Target: putative integrase/recombinase protein from Candidatus Glomeribacter gigasporarum.

Target sequence: MGNCQVRFLGEGCRATCHLLPDPKARDRYITDAEYHRIRDALLIGADGRPTSSGAMVQCYIDLCYLLYQRTTEVRLLRWDQIEADGIYFKPTKTEASSGAKVRIPITAALQQVLERARQLGPIKSLYVIHTRNGCPYTSHGMSSAWRRACARAGIEDVTLKDIRAKALTDAKRLGYSIEQLRVGAAHTDTQTTRHYIKQREIPVSDVCLSLPLK

Starting minibinder sequence: QLSDSQIADLYKQLKKLKSIVKSYSKKAVEEAIKKIESEDSFDAVVYKDKKGKNKLALLVRKKNGSYIFYYIN

The predicted pose of the binder on its target:
Amino acid sequence: MGNCQVRFLGEGCRATCHLLPDPKARDRYITDAEYHRIRDALLIGADGRPTSSGAMVQCYIDLCYLLYQRTTEVRLLRWDQIEADGIYFKPTKTEASSGAKVRIPITAALQQVLERARQLGPIKSLYVIHTRNGCPYTSHGMSSAWRRACARAGIEDVTLKDIRAKALTDAKRLGYSIEQLRVGAAHTDTQTTRHYIKQREIPVSDVCLSLPLK
Amino acid sequence: QLSDSQIADLYKQLKKLKSIVKSYSKKAVEEAIKKIESEDSFDAVVYKDKKGKNKLALLVRKKNGSYIFYYIN
């Protein structure tokens, strides 16, 4: 079914029940300035003192960006997923129908974040991202740390999932094709990838006519 | 083929974790030591088993950048 949109967000036509984008769809792009402000806010609490988890959560959001995988996959990343030829991700049981296997090459940026995480904590863990007790963070615990940092930074309406959208959007702006992004994001089709890209464009017509000649 | 100083460091790391995990298999540690090469790096790590009990493993980073665990319980 073709989508017809009545909103003027560059997406619309009219015909059937698909006249507008889903009003629940997120259109939030985390800017570079916002990303850095949140990263900084993770380290220092509202009382001006260092946070207990900030350095590790910084590693987590950097991995969310650099790996551009789902937040749960990054949160539960184990060291033994890291091989010489890349970091291996497989779809979870709940995501098997929408996710594909992927290997992410280890760049210098990734290696630096992994080494920072390896050096953190009084207790080392099987998990790359871990609490002071060596346990993985819960989804709620990680979201809470994120929300508190966003509040301290004065940044509203951002979620951990928006980091992945930022990464894919930034990669598209750098010239990676939709197919390359689909492969990296472990999507089974390109339409899922396009929904993650938060760039809104009102189409420009390429058709330019002159008056008929006599 | 870890050096004597590397082996001493491994046991020092295990000793630091004794307040969290009181015991480990010395035989398993000795077997792991035979498999770790001198250019590898290693850390003693804590994890929870399926029953929620704290256990130990050695996290080894190989020269080629891969990571492996040796469970020493």
């Amino acid at each position: 079914m073709g989508n017809c949109q009545v909103r003027f967000l560059g997406e619309g036509c009219r015909a059937t029940c698909h006249l507008l984008p889903d009003p629940k769809a997120r259109d939030r792009y985390i800017t570079d300035a916002e990303y850095h402000r949140i990263r900084d806010a993770l380290l220092i609490g509202a009382d001006g003192r260092p946070t207990s988890s900030g350095a590790m959560v910084q590693c987590y959001i950097d991995l969310c960006y650099l790996l551009y995988q789902r937040t749960t996959e990054v949160r539960l990343l184990r060291w033994d997923q890291i091989e010489a030829d890349g970091i291996y991700f497989k779809p979870t049981k709940t995501e098997a129908s929408s996710g594909a296997k992927v290997r992410i090459p280890i760049t210098a940026a990734l290696q630096q974040v992994l080494e920072r995480a390896r050096q953190l904590g009084p207790i080392k863990s099987l998990y790359v991202i871990h609490t002071r007790n060596g346990c993985p963070y819960t989804s709620h615990g990680m979201s809470s740390a994120w929300r508190r940092a966003c509040a301290r930074a004065g940044i509203e309406d951002v979620t951990l999932k928006d980091i992945r959208a930022k990464a894919l959007t930034d990669a598209k702006r750098l010239g990676y094709s939709i197919e390359q992004l689909r492969v990296g994001a472990a999507h089974t089709d390109t339409q899922t990838t396009r929904h993650y890209i938060k760039q809104r464009e009102i189409p420009v017509s390429d058709v330019c006519l002159s008056l008929p000649l006599k | 083929q870890l050096s004597d100083s590397q082996i001493a460091d491994l046991y020092k790391q295990l000793k630091k974790l004794k307040s969290i995990v009181k015991s480990y298999s010395k035989k398993a540690v000795e077997e792991a030591i035979k498999k770790i090469e001198s250019e590898d790096s290693f850390d003693a790590v804590v994890y929870k088993d399926k029953k929620g009990k704290n256990k130990l493993a050695l996290l080894v980073r190989k020269k080629n950048g891969s990571y492996i665990f040796y469970y020493i319980n």

All structures described here, and every gain or loss in binding, were estimated by computation rather than measured.

## Design 1

With V46E+F69W, the binder ranked far lower than the starting design, which remained the current lead. V46, in the binder's first strand, had rested against target I123 and formed a backbone hydrogen bond with target K124. F69, in the third strand, had contacted target W79, D80 and L126. The variant could not be placed reliably on the target. Either a charge beside the target's isoleucine or a larger ring at position 69 may have disturbed the fit.

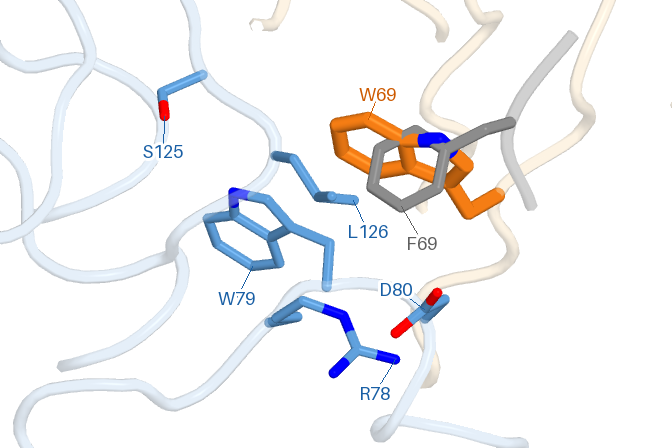
Binder mutation F69W with target W79, D80 and L126, with the old side chain in gray, the new one in orange and target residues in blue. Throughout, dashed lines are the polar contacts of just the one model drawn; a bond that most other predictions lack is treated as absent in the text.

## Design 2

Predicted binding was weaker after L14Y+S41K. Binder L14, in the first helix, had no consistent target contact, whereas S41, in the first strand, had hydrogen-bonded to target R118. No dependable model of the new complex emerged. Repulsion between the lysine and that arginine was plausible, although the helix mutation could also have contributed.

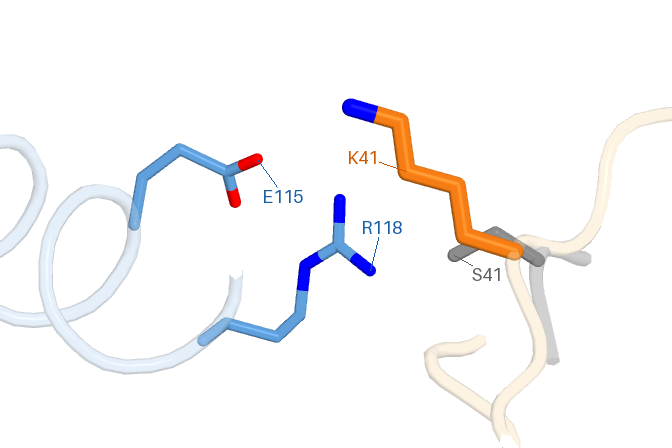
Binder mutation S41K with target E115 and R118.

## Design 3

D43N+L59Y made the modelled interaction much weaker. Binder D43, in the first strand, had formed a salt bridge with target R118, and L59, in the second, had lain against target W79. The variant's position was uncertain, but asparagine lacked the charge for a salt bridge, and tyrosine may have been too bulky beside the tryptophan.

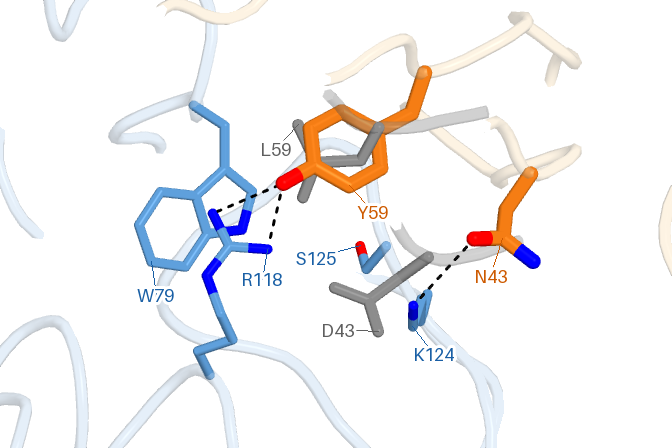
Binder mutations D43N+L59Y with target W79, R118, K124 and S125.

## Design 4

The combination D43L+G65D+Y67M+F69M ranked far below the current lead. In the binder's third strand, G65 had only grazed target I82, while Y67 had contacted target W79 and I82 and paired with the I82 backbone. The new contacts could not be established. Removing two aromatic rings from around target W79 and the salt bridge to target R118 probably cost too much, but no single mutation could be blamed.

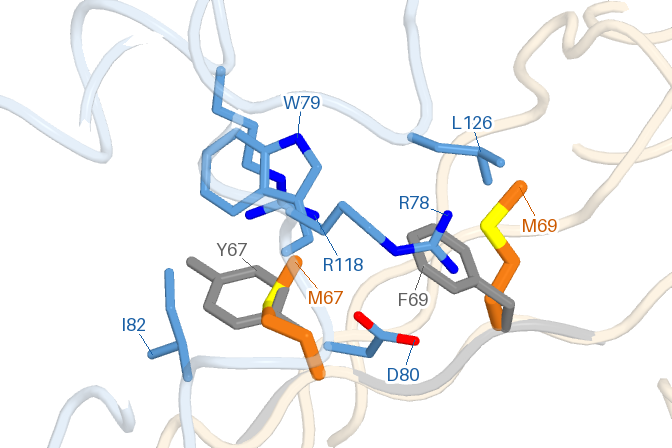
Binder mutations Y67M+F69M, superimposed on the earlier design's pose, with target W79, D80, I82 and L126.

## Design 5

V45E+Y67K gave much weaker predicted binding. Binder V45, in the first strand, had sat against target K124 and S125, and Y67 against target W79 and I82. Both mutations put charges at packing positions, where shedding water may have been costly. The variant had no well-defined binding mode against which to check this.

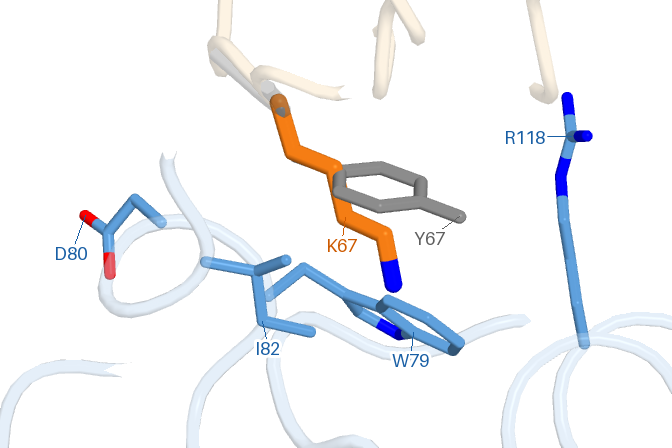
Binder mutation Y67K, superimposed on the earlier design's pose, with target W79, I82 and R118.

## Design 6

The design carrying V46I+S66D ranked lower. Binder V46 had adjoined target I123, and S66, in the third strand, had touched target E83. The new complex was not modelled with confidence. Aspartate may have repelled the target's glutamate, or the extra carbon of isoleucine may have crowded the backbone pairing with target K124.

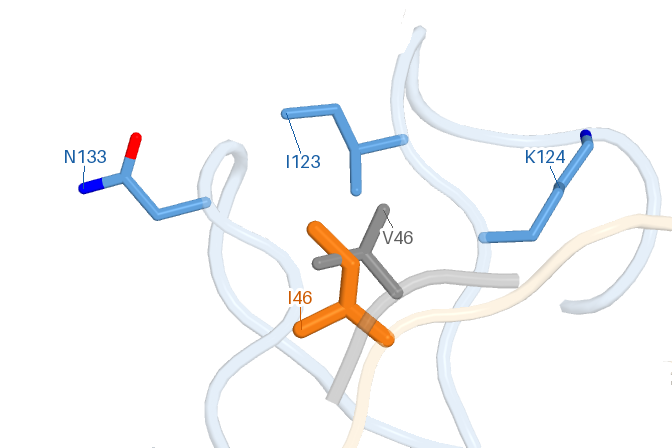
Binder mutation V46I with target I123, K124 and N133.

## Design 7

L59M+Y67Q made the modelled interaction much stronger, and this design became the current lead. Binder M59 kept the contact with target W79. Q67 gave up the tyrosine's packing against target W79 and I82 but still hydrogen-bonded to the I82 backbone.

Elsewhere, binder I20 reached target N133, V45 reached target L126, and the V46 backbone gained a hydrogen bond to target S125. Binder S41 and D43 lost their bonds to target R118, and V46 its contact with target I123. The flexible methionine may have let the binder settle differently, although the two mutations were not tested apart.

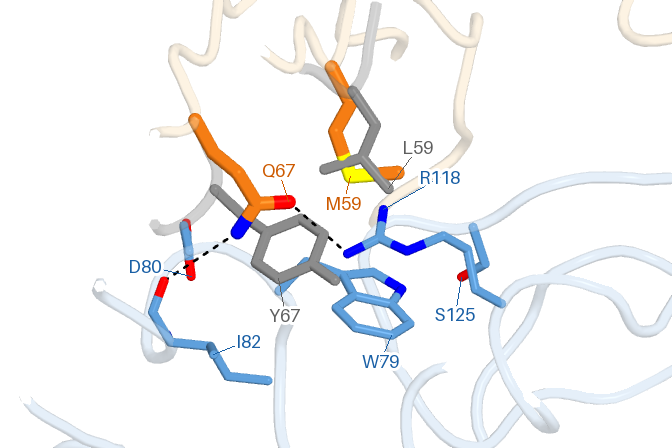
Binder mutations L59M+Y67Q with target W79, I82 and R118.

## Design 8

After I20L+V46Q+M59V+F69H, predicted binding was far weaker than for the current lead. Binder I20, in the first helix, had contacted target I123 and N133. The V46 backbone had bonded to target K124, S125 and L126, and M59 and F69 had both met target W79. The variant had no reliable placement. More polar side chains at positions 46 and 69 and a shorter one at 59 may have eroded the nonpolar packing.

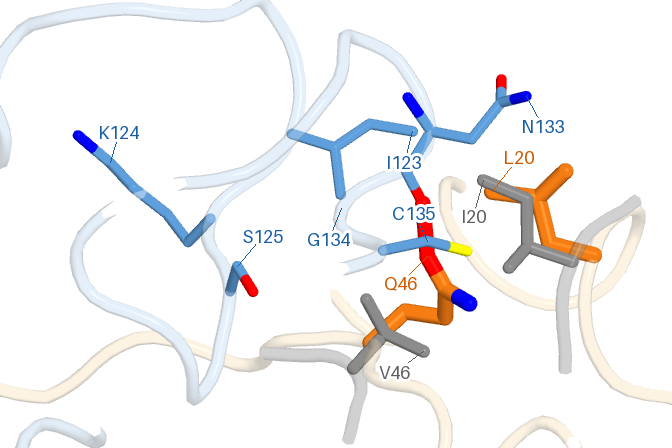
Binder mutations I20L+V46Q with target I123, K124, S125 and N133.

## Design 9

I20F+S41E+N54Y+Q67Y ranked higher, and all four mutations were carried forward. Binder F20 kept the contacts with target I123 and N133. Position 41, disengaged in the previous lead, now formed a salt bridge with target R118. In the binder's second strand, N54 had only brushed target C135, whereas Y54 lay against it and hydrogen-bonded to the backbone of target N133. The restored Y67 contacted target W79, I82 and R118 and paired with the I82 backbone.

Binder D43 also recovered its salt bridge, and N64 and S66 met target A84 and E83, respectively. Hydrogen bonds from binder V46 to target S125 and from binder Y71 to target D80 were lost. Charge pairing and broader aromatic packing probably outweighed these losses.

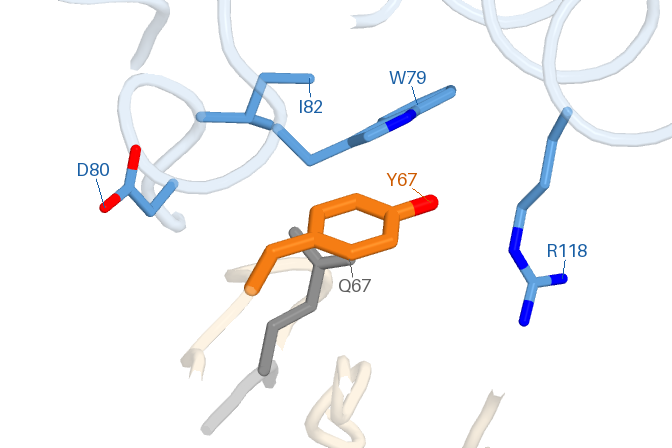
Binder mutation Q67Y with target W79, I82 and R118.

## Design 10

The modelled interaction became much weaker with K16Y+Y67L. Binder K16, in the first helix, had made only marginal contact with target P122, while Y67 had engaged target W79, I82 and R118. No trustworthy arrangement was found for the variant. Position 67 seemed the likelier cause, but loss of the ring was an incomplete explanation, since glutamine had served there in an earlier lead.

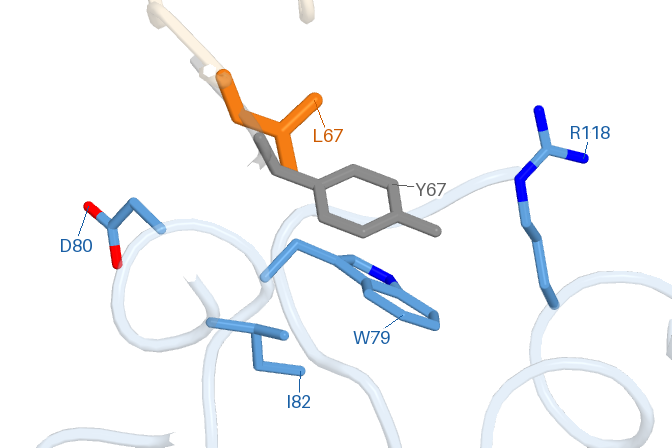
Binder mutation Y67L with target W79, I82 and R118.

## Design 11

V46A+A57I+Y67E+F69E ranked far lower. Binder A57, in the second strand, had scarcely reached target L126, while the other three positions had made established contacts. The new interface was unresolved. Alanine offered less surface to target I123, and the glutamates replaced the rings around target W79 with negative charges near target D80, probably an unfavorable exchange.

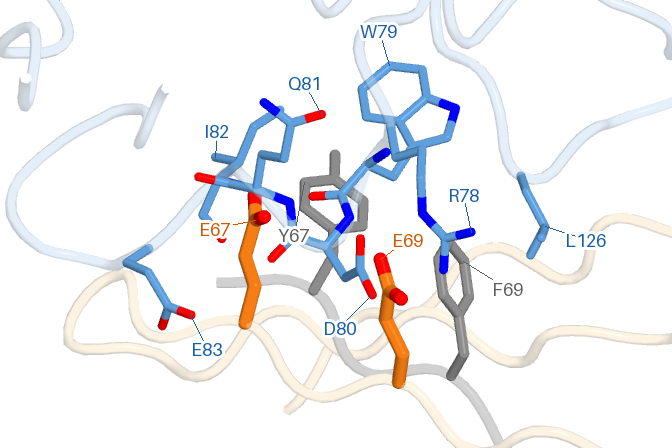
Binder mutations Y67E+F69E, superimposed on the earlier design's pose, with target W79, D80, I82 and L126.

## Design 12

Predicted binding was stronger after K12R+L56A, and this design became the current lead. Neither binder position, 12 in the first helix or 56 in the second strand, made a persistent target contact before or after mutation. The contacts therefore did not explain the gain, though an effect on the binder's own fold was possible.

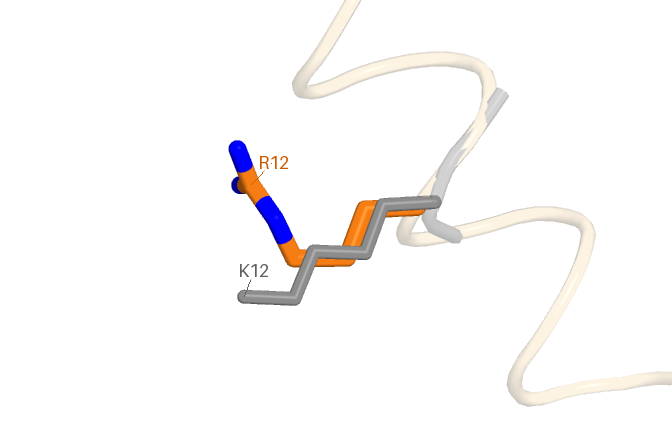
Binder mutation K12R, with no target residue near enough to be drawn.

## Design 13

With L17A+Y54F, the design ranked below the current lead. Shortening binder L17, in the first helix, removed its contact with target I123. F54 still lay against target C135 but, lacking the hydroxyl, made no hydrogen bond to the target N133 backbone. Binder V46 also lost contact with target G134. Either mutation could have accounted for the decline.

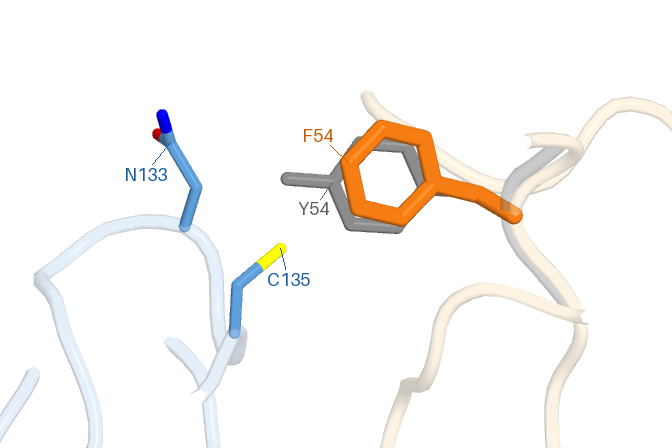
Binder mutation Y54F with target N133 and C135.

## Design 14

E41Q+Y54W made the modelled interaction weaker. Binder Q41 formed a hydrogen bond to target R118 in place of the glutamate's salt bridge and packing. W54 contacted target N133 and C135 without the hydrogen bond to the N133 backbone, and binder V46 again parted from target G134. As with phenylalanine, the result suggested that a ring alone did not replace tyrosine at position 54, although the lost charge offered another explanation.

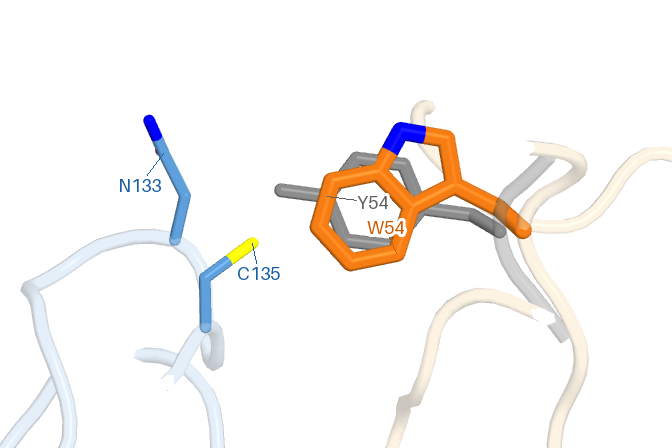
Binder mutation Y54W with target N133 and C135.

## Design 15

For F20A+E41K, predicted binding was far weaker. Binder F20 had spanned target I123 and N133, but alanine hardly reached I123. K41 placed a positive charge near target R118 where a salt bridge had been, consistent with the repulsion inferred for S41K. Binder L17 also lost target I123, and Y54 its hydrogen bond to target N133, suggesting a wider loosening.

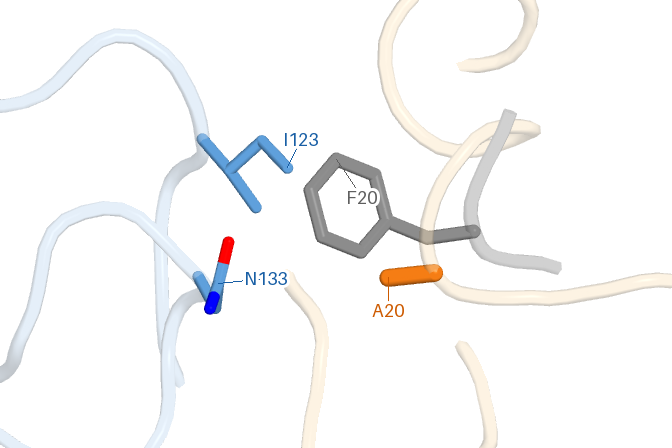
Binder mutation F20A with target I123 and N133.

## Design 16

The M59L+F69W design ranked much lower. Binder L59 touched target W79, as methionine had. W69 kept target D80 and L126 and added a hydrogen bond to D80, but no longer lay against W79. Binder Y71 also lost a hydrogen bond to target R78. Both designs containing F69W fared poorly, suggesting that phenylalanine fitted this site better, though each carried a second mutation.

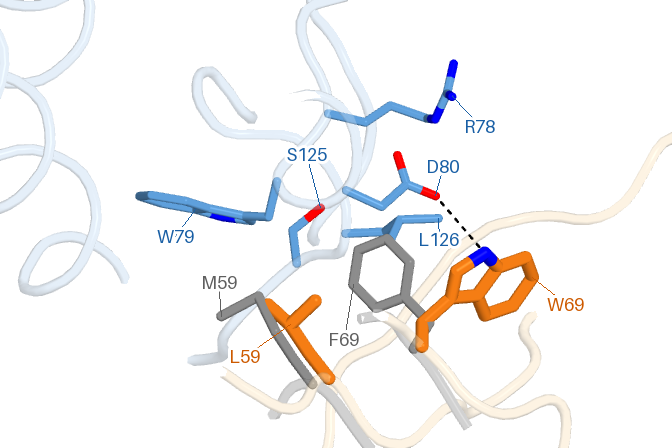
Binder mutations M59L+F69W with target R78, W79, D80 and L126.

## Design 17

A44M+V46F left the modelled interaction much weaker. Binder position 44, in the first strand, made only glancing contact with target K124 as either residue. F46 kept the contact with target I123 and the backbone bond to K124, but touched target N133 instead of G134 and lost the backbone bond to L126. Binder F20 and Y54 lost their interactions with target N133, and L17 its contact with target I123. The large ring may have displaced these neighbors.

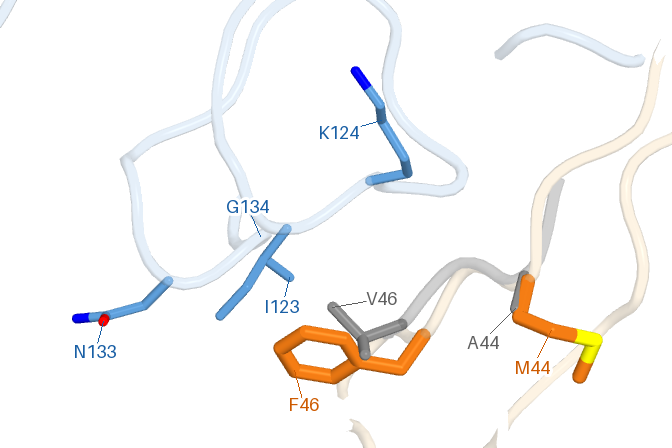
Binder mutations A44M+V46F with target I123, K124, N133 and G134.

## Final design and target preferences

Design 12 was the best overall and ranked far higher than the starting design. It carried K12R+I20F+S41E+N54Y+L56A+L59M, position 67 having returned to tyrosine, and its interface was predicted with confidence.

Final minibinder sequence: QLSDSQIADLYRQLKKLKSFVKSYSKKAVEEAIKKIESEDEFDAVVYKDKKGKYKAALMVRKKNGSYIFYYIN

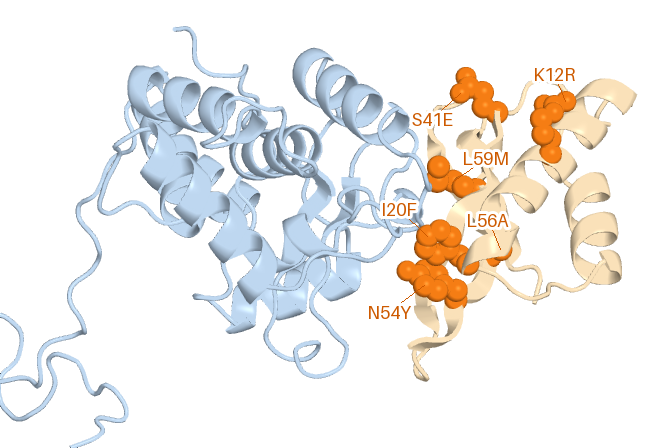
The whole final complex, with the target in pale blue, the binder in pale orange and side chains that differ from the start as orange spheres.

Because mutations were always combined, the preferences at single positions remained inferences. Around target W79, I82 and L126, the predictions favored uncharged binder side chains: methionine at 59, phenylalanine at 69 and tyrosine at 67, where glutamine was also accommodated. Along target I123 to L126, they favored a backbone-paired binder strand with compact valines at 45 and 46, supported by the large nonpolar L17 and F20 against target I123. They also favored acidic residues at binder positions 41 and 43 facing target R118, and tyrosine at 54, which both contacted target C135 and hydrogen-bonded to the N133 backbone.

The predictions disfavored designs with lysine at binder position 41, no charge at 43, alanine at 17 or 20, or charged residues at 45, 46, 67 or 69. Every design that replaced binder V46 or F69 ranked lower, even when the substitute was chemically similar.